Designing a nanobody against an S4 domain protein

How does a binder grip a site built from a strand, the end of a helix and the loops beside them? Backbone groups need well-aligned hydrogen-bond partners, nonpolar side chains need cover, and charged ones give up water reluctantly. That is the problem posed by our target, an RNA-binding S4 domain-containing protein from Eubacteriales.

The target sequence is: MKQQISIDTPFIRLCDLLKYSGAAETGGQAKLVIQSGEVLVNGEVCTMRGKKLYHGDVAAYGGAEYEVCAPSSGSPAPEDPDTAAQPNTPHAGT

The starting nanobody is: QVQLQESGGGLVQAGGSLRVSCAASGRIDSSYAMAWFRQAPGKEREFLAAMVKRGIRVYGDSVRGRFTISRDYAKNSVDLQLDGLRPEDTAVYYCAAWRISRGRNIESAVEYWGQGTQVTVSS

This is the structural model for those sequences.
Amino acid sequence: MKQQISIDTPFIRLCDLLKYSGAAETGGQAKLVIQSGEVLVNGEVCTMRGKKLYHGDVAAYGGAEYEVCAPSSGSPAPEDPDTAAQPNTPHAGT
Amino acid sequence: QVQLQESGGGLVQAGGSLRVSCAASGRIDSSYAMAWFRQAPGKEREFLAAMVKRGIRVYGDSVRGRFTISRDYAKNSVDLQLDGLRPEDTAVYYCAAWRISRGRNIESAVEYWGQGTQVTVSS
Repeated sequence: MKQQISIDTPFIRLCDLLKYSGAAETGGQAKLVIQSGEVLVNGEVCTMRGKKLYHGDVAAYGGAEYEVCAPSSGSPAPEDPDTAAQPNTPHAGT
Repeated sequence: QVQLQESGGGLVQAGGSLRVSCAASGRIDSSYAMAWFRQAPGKEREFLAAMVKRGIRVYGDSVRGRFTISRDYAKNSVDLQLDGLRPEDTAVYYCAAWRISRGRNIESAVEYWGQGTQVTVSS
């Protein structure tokens, strides 16, 4: 199974991707499956729940793939002001 | 009372386009995710697309690139543009809404379902 996650920002955190895609039911479940090594990013195991995924990045979990699509610099900008207010949260190192 | 009401379904030729719309009551505000599903006779209900947060859209693989979700927060509505329609897209199309923090998988998290609108694609 393959889904597309289309975002208006440059990136989405891996835990948010799993939560919003429905691959994980909660942020807590997303954290658990990531930290247990069950999630791949671009074919490599990723245990950082705050890993930033950019345009073209692919997360894999549970036999499904989730491709991130972000706006390109050459496209007309969508008018969606809520995403501009989203703070970048620094991830505490793991 | 109806919280989600779909419209825009109908009969269309293969290769054609339709836009289905879902009007939401004010109880369903911007803190809700909104989505489209469909169900063909004898098949399980299928996820199509969701606007899960402002600026974040999820598309199922079978409709990737053909269907586009959009949401108008001022009108409190969500639309699904259906392009490149095929006879296998014939189904009842359902609008759905949930608060993202209610977290099970998308379908089991749904708090509100619309009554559905029929889309029929002739060959």

Numbering runs sequentially along each chain, without an antibody scheme. All structures and binding changes here come from computation, with nothing measured at the bench.

In the starting model, the nanobody's CDR2 lies along target residues Gln4 to Asp8 and against the helix residue Tyr20, while CDR3 reaches Tyr20 and the loop residue Glu25. Each round alters the best design so far, the incumbent, and is compared with it.

Round 1. We begin with Gly55→His in CDR2, where the glycine backbone hydrogen-bonds to the backbone of target Asp8. Predicted affinity falls sharply, and the starting design stays. The variant cannot be placed reliably on the target. Glycine may allow a backbone bend, or a close approach, that a side chain obstructs.

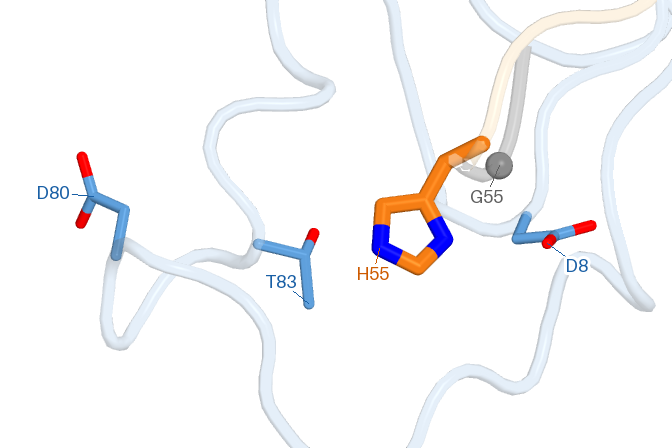
Gly55→His near target Asp8, with the old side chain gray, the new one orange and target residues blue. In every panel, a dashed line is a polar contact in that particular model; the discussion ignores those that don't recur across predictions.

Round 2. Gly55→Ile + Arg104→Trp alters the same glycine and a CDR3 arginine that lies against target Glu25 in a salt bridge. The pair is predicted to be severely damaging and is dropped. No trustworthy complex emerges. Crowding at position 55 and loss of the charge pair could both contribute.

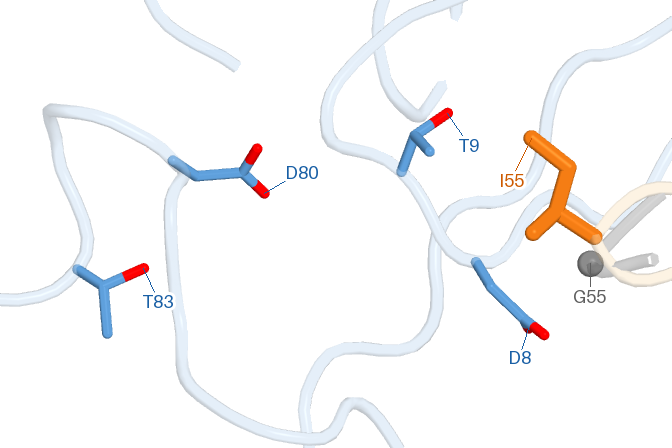
Gly55→Ile near target Asp8 and Thr9.

Round 3. Arg57→Ile replaces a CDR2 residue that makes a backbone hydrogen bond with target Ser6 and a salt bridge with Asp8. This is a far poorer predicted binder, so arginine stays. Its position on the target is uncertain. Isoleucine suits a strand but cannot pair with a carboxylate, which suggests that the salt bridge matters.

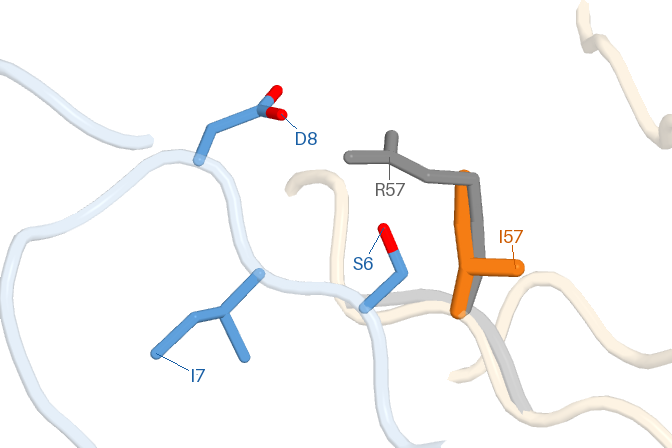
Arg57→Ile, laid onto the earlier pose, with target Ser6, Ile7 and Asp8.

Round 4. Next is Arg54→Glu + Ser108→Ala, in CDR2 and CDR3 respectively, where neither residue has a lasting contact with the target. Predicted affinity rises, and this becomes the incumbent. The new side chains make no stable contacts either, but binder Gly103 gains a backbone hydrogen bond with target Glu25. The effect may be indirect, through loop shape or overall charge, and we cannot assign it to either substitution.

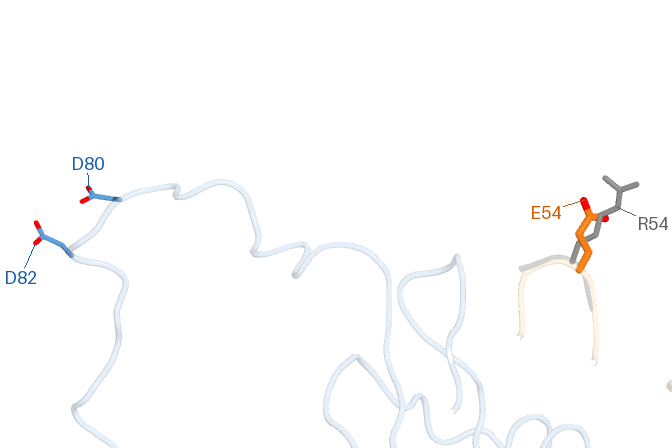
Arg54→Glu with target Asp80 and Asp82.

Round 5. Gly55→Asp puts a short acidic side chain on the residue whose backbone bonds to target Asp8. The predicted effect is strongly negative, and glycine is kept. No convincing binding mode is found. Repulsion from Asp8 could add to the cost, but histidine fared badly too, so simply having a side chain may be the trouble.

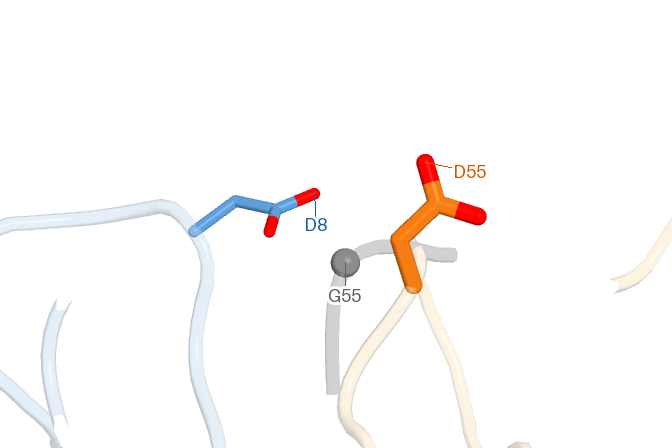
Gly55→Asp, laid onto the earlier pose, with target Asp8.

Round 6. Gly103→Ala + Arg104→Tyr changes two CDR3 neighbors at target Glu25: the glycine bonds to its backbone, and the arginine rests against it. The result is a poorer predicted binder, and the incumbent holds. The nanobody shifts, with Ala103 touching target Gly22 and Tyr104 lying against Glu25. The backbone bond is gone, as is binder Ile100's contact with target Tyr20. Those losses probably outweigh the new packing, though either substitution could be responsible.

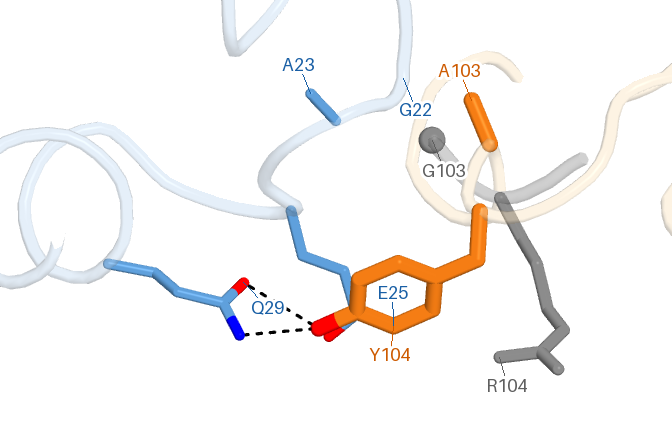
Gly103→Ala + Arg104→Tyr near target Gly22 and Glu25, with the old binder laid onto the new pose.

Round 7. Now comes Arg57→Tyr. In the incumbent, this arginine pairs with target Asp8 and holds Ser6 through packing and hydrogen bonds, one of them between backbones. Predicted affinity drops steeply, so nothing is carried forward. The model settles on no clear arrangement. Tyrosine offers bulk and a hydroxyl, but apparently these cannot replace a positive charge.

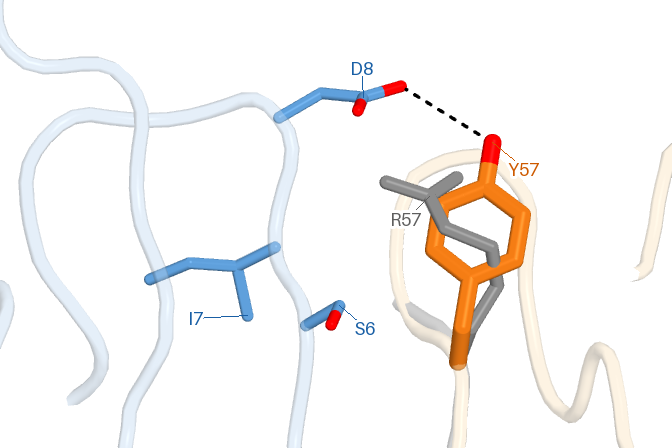
Arg57→Tyr with target Ser6, Ile7 and Asp8.

Round 8. Arg57→Gln + Arg104→Asn exchanges two arginines for neutral amides, the first at target Ser6 and Asp8, the second against Glu25. The combination is predicted to be highly damaging and is set aside. The docking is too uncertain to read contacts from. Losing the Asp8 salt bridge would fit the earlier rounds, but Asn104's share is unknown.

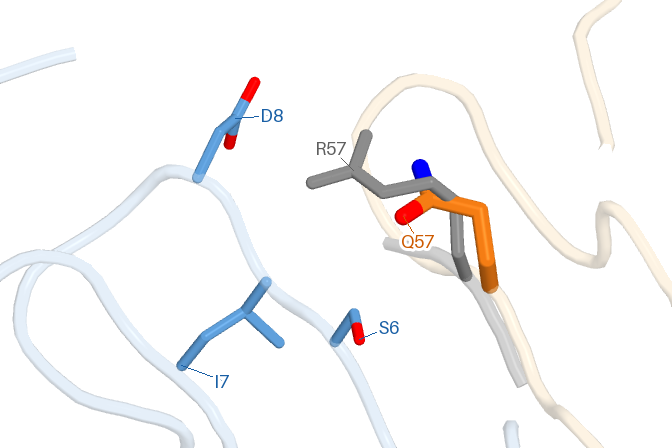
Arg57→Gln with target Ser6, Ile7 and Asp8.

Round 9. Ile56→Leu swaps one isomer for another at a CDR2 position nestled against target Ile7, Ile12 and Tyr20. The predicted effect is large and negative, and isoleucine remains. No dependable complex is obtained. Both residues are hydrophobic, so shape is the likely issue: isoleucine branches nearer the backbone, which favors an extended chain and may fit this patch more closely.

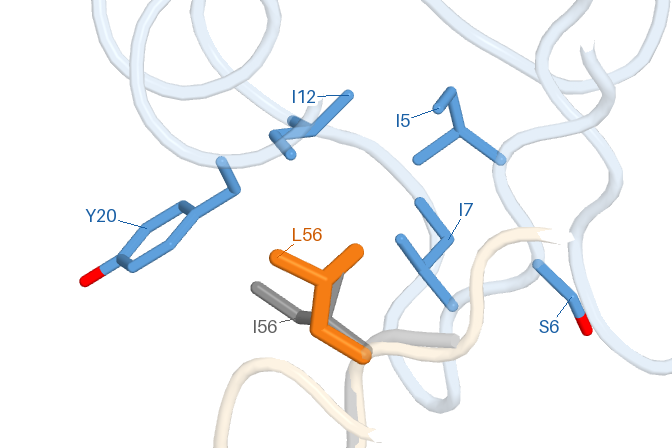
Ile56→Leu, laid onto the earlier pose, with target Ile7, Ile12 and Tyr20.

Round 10. Ser101→Asp adds a charge at a CDR3 position with no consistent target contact. It is predicted to be advantageous, giving us a new incumbent. Asp101 also stays clear of the target. Elsewhere, binder Lys53 gains a hydrogen bond to target Tyr20, while Gly103 loses its bond with Glu25. The loops may have resettled, but the contacts do not show why.

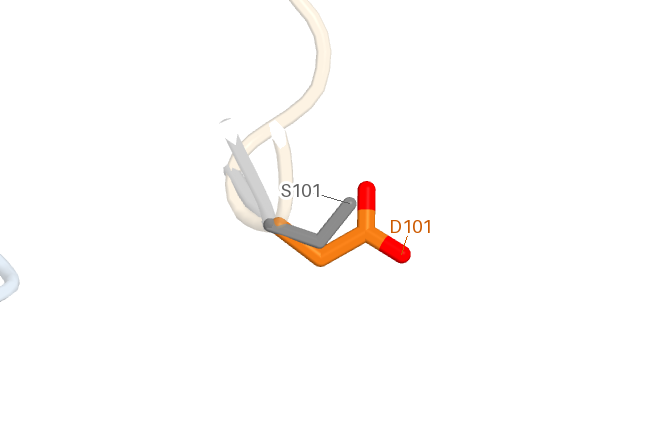
Ser101→Asp, with the old binder laid onto the new pose and no target residue close enough to draw.

Round 11. Arg57→Ile returns on the updated incumbent, where arginine still engages target Ser6 and Asp8. Predicted affinity falls a long way, and the substitution is discarded. Again the nanobody finds no definite position, so the intervening changes do not seem to relieve its dependence on this arginine.

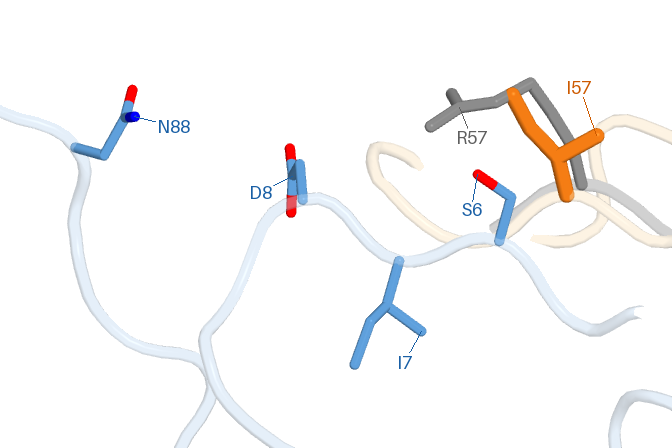
Arg57→Ile with target Ser6, Ile7, Asp8 and Asn88.

Round 12. Tyr59→Asp acts on a CDR2 residue that bonds to the backbone of target Gln4 and packs against Ser6. We get a much poorer predicted binder and keep tyrosine. There is no reliable picture of the complex. Aspartate lacks the ring's broad surface and is a poor strand former, so it may undermine both packing and backbone pairing.

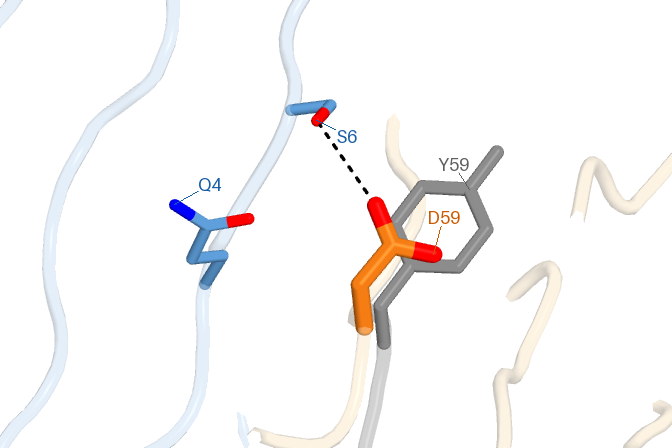
Tyr59→Asp with target Gln4 and Ser6.

Round 13. Arg104→Asp reverses the charge of a CDR3 residue that now rests on target Gly22. The predicted effect is negative, leaving the incumbent in place. Asp104 ends up near target Glu25, where the two carboxylates probably repel each other.

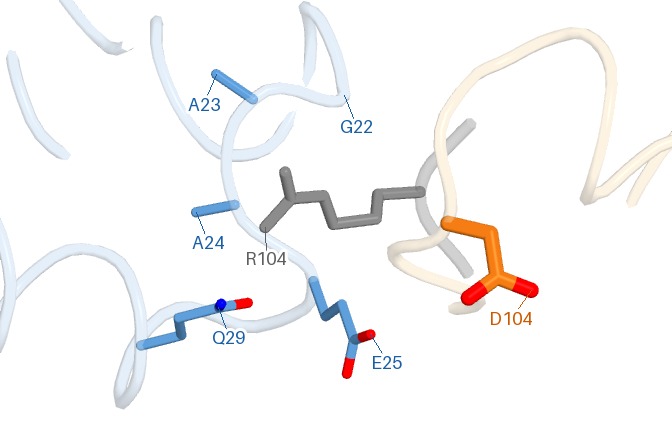
Arg104→Asp with target Gly22, Ala24 and Glu25.

Round 14. Arg57→Gly removes the side chain that lies on target Ser6 and pairs with Asp8. This is predicted to be very damaging and is not kept. No credible binding mode remains. Glycine can still make backbone hydrogen bonds, but like every replacement tried here it lacks the charge, the likeliest common cause.

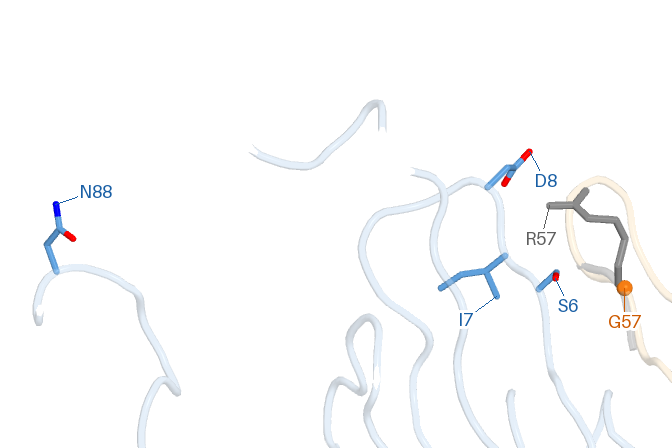
Arg57→Gly with target Ser6, Ile7, Asp8 and Asn88.

Round 15. Ile56→Pro + Arg104→Tyr replaces the binder residues touching target Ile7 and Tyr20 in the first case and Gly22 in the second. Predicted affinity plunges, and the incumbent is unchanged. The variant's placement is unresolved. Proline could distort the CDR2 strand and tyrosine may suit the acidic loop poorly, but this round cannot separate them.

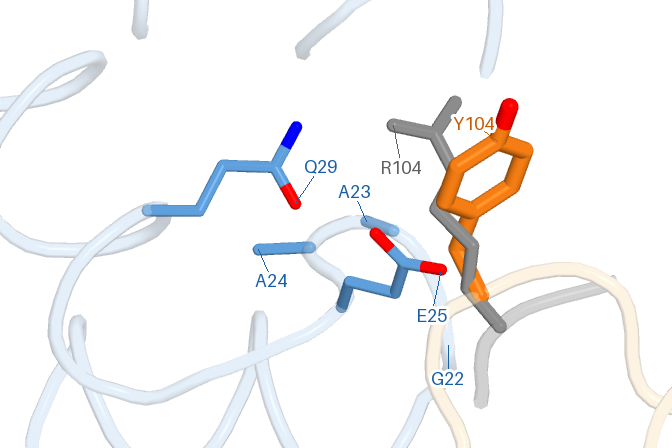
Arg104→Tyr, laid onto the earlier pose, with target Gly22, Ala24 and Glu25.

Round 16. Asn105→Leu changes a CDR3 residue that only grazes target Gly22. The variant is a better predicted binder and takes over as incumbent. Leu105 packs against Ser21 at the end of the target helix, and binder Arg104 gains a hydrogen bond to the Gly22 backbone, although Ile100 loses contact with Tyr20. A nonpolar side chain is cheaper to bury than an amide, and it may help seat CDR3 here.

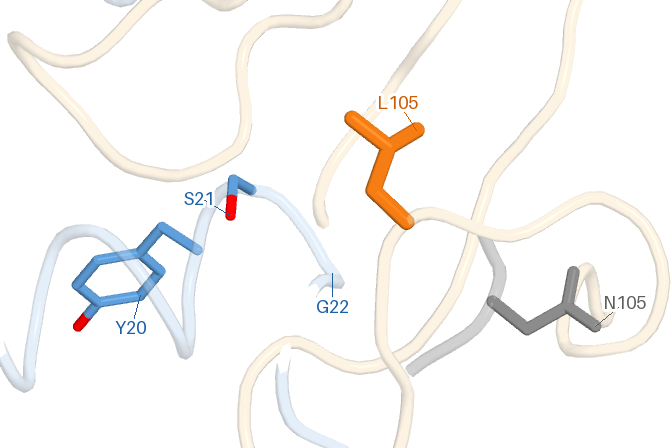
Asn105→Leu near target Tyr20, Ser21 and Gly22, with the old binder laid onto the new pose.

Round 17. Gly55→Lys places a positive charge on the residue that bonds to the backbone of target Asp8. The predicted effect is heavily negative, so glycine stays. No well-defined complex appears. Even a complementary charge does not help, which again points to a need for glycine's small size or backbone freedom.

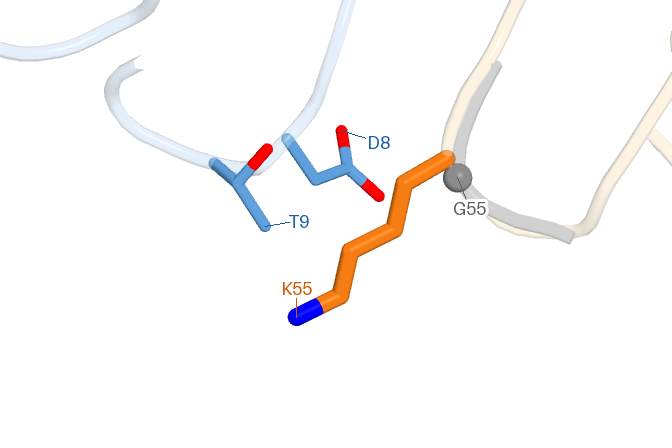
Gly55→Lys, laid onto the earlier pose, with target Asp8 and Thr9.

The best design overall is the one from round 16, carrying Arg54→Glu + Ser101→Asp + Asn105→Leu + Ser108→Ala. It is a far better predicted binder than the start, although confidence in its modelled interface is only moderate.

Its sequence is: QVQLQESGGGLVQAGGSLRVSCAASGRIDSSYAMAWFRQAPGKEREFLAAMVKEGIRVYGDSVRGRFTISRDYAKNSVDLQLDGLRPEDTAVYYCAAWRIDRGRLIEAAVEYWGQGTQVTVSS

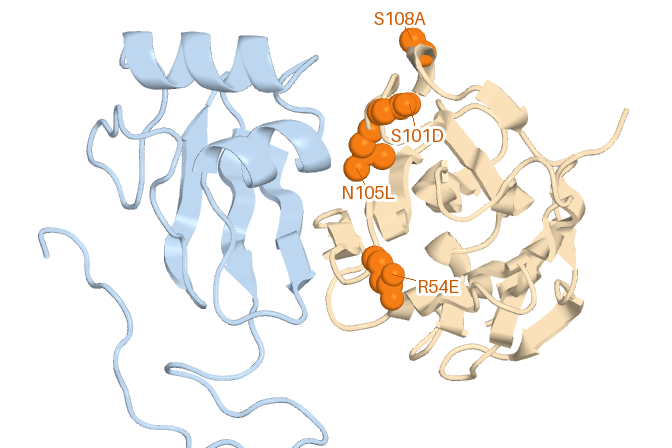
The whole final complex, with the target pale blue, the binder pale orange and side chains that differ from the start as orange spheres.

So what does this target want? The predictions favor a binder strand that pairs with its backbone at Lys2, Gln4, Ser6 and Asp8. Along that strand, they favor glycine at binder position 55, isoleucine at 56 against target Ile7 and Tyr20, arginine at 57 facing Asp8, and tyrosine at 59 over Gln4 and Ser6. Binder Val52, Lys53, Val58, Asp61 and Arg64 also make contacts, but were never varied.

In CDR3, the predictions favor arginine at 104 beside the target's Gly22 to Glu25 loop, and nonpolar leucine at 105 against Ser21. They also favor Asp101 and the Glu54 and Ala108 pair, which appear to act indirectly. They argue against a side chain at 55, a reshaped one at 56, loss of the charge at 57, and an acidic residue at 59 or 104.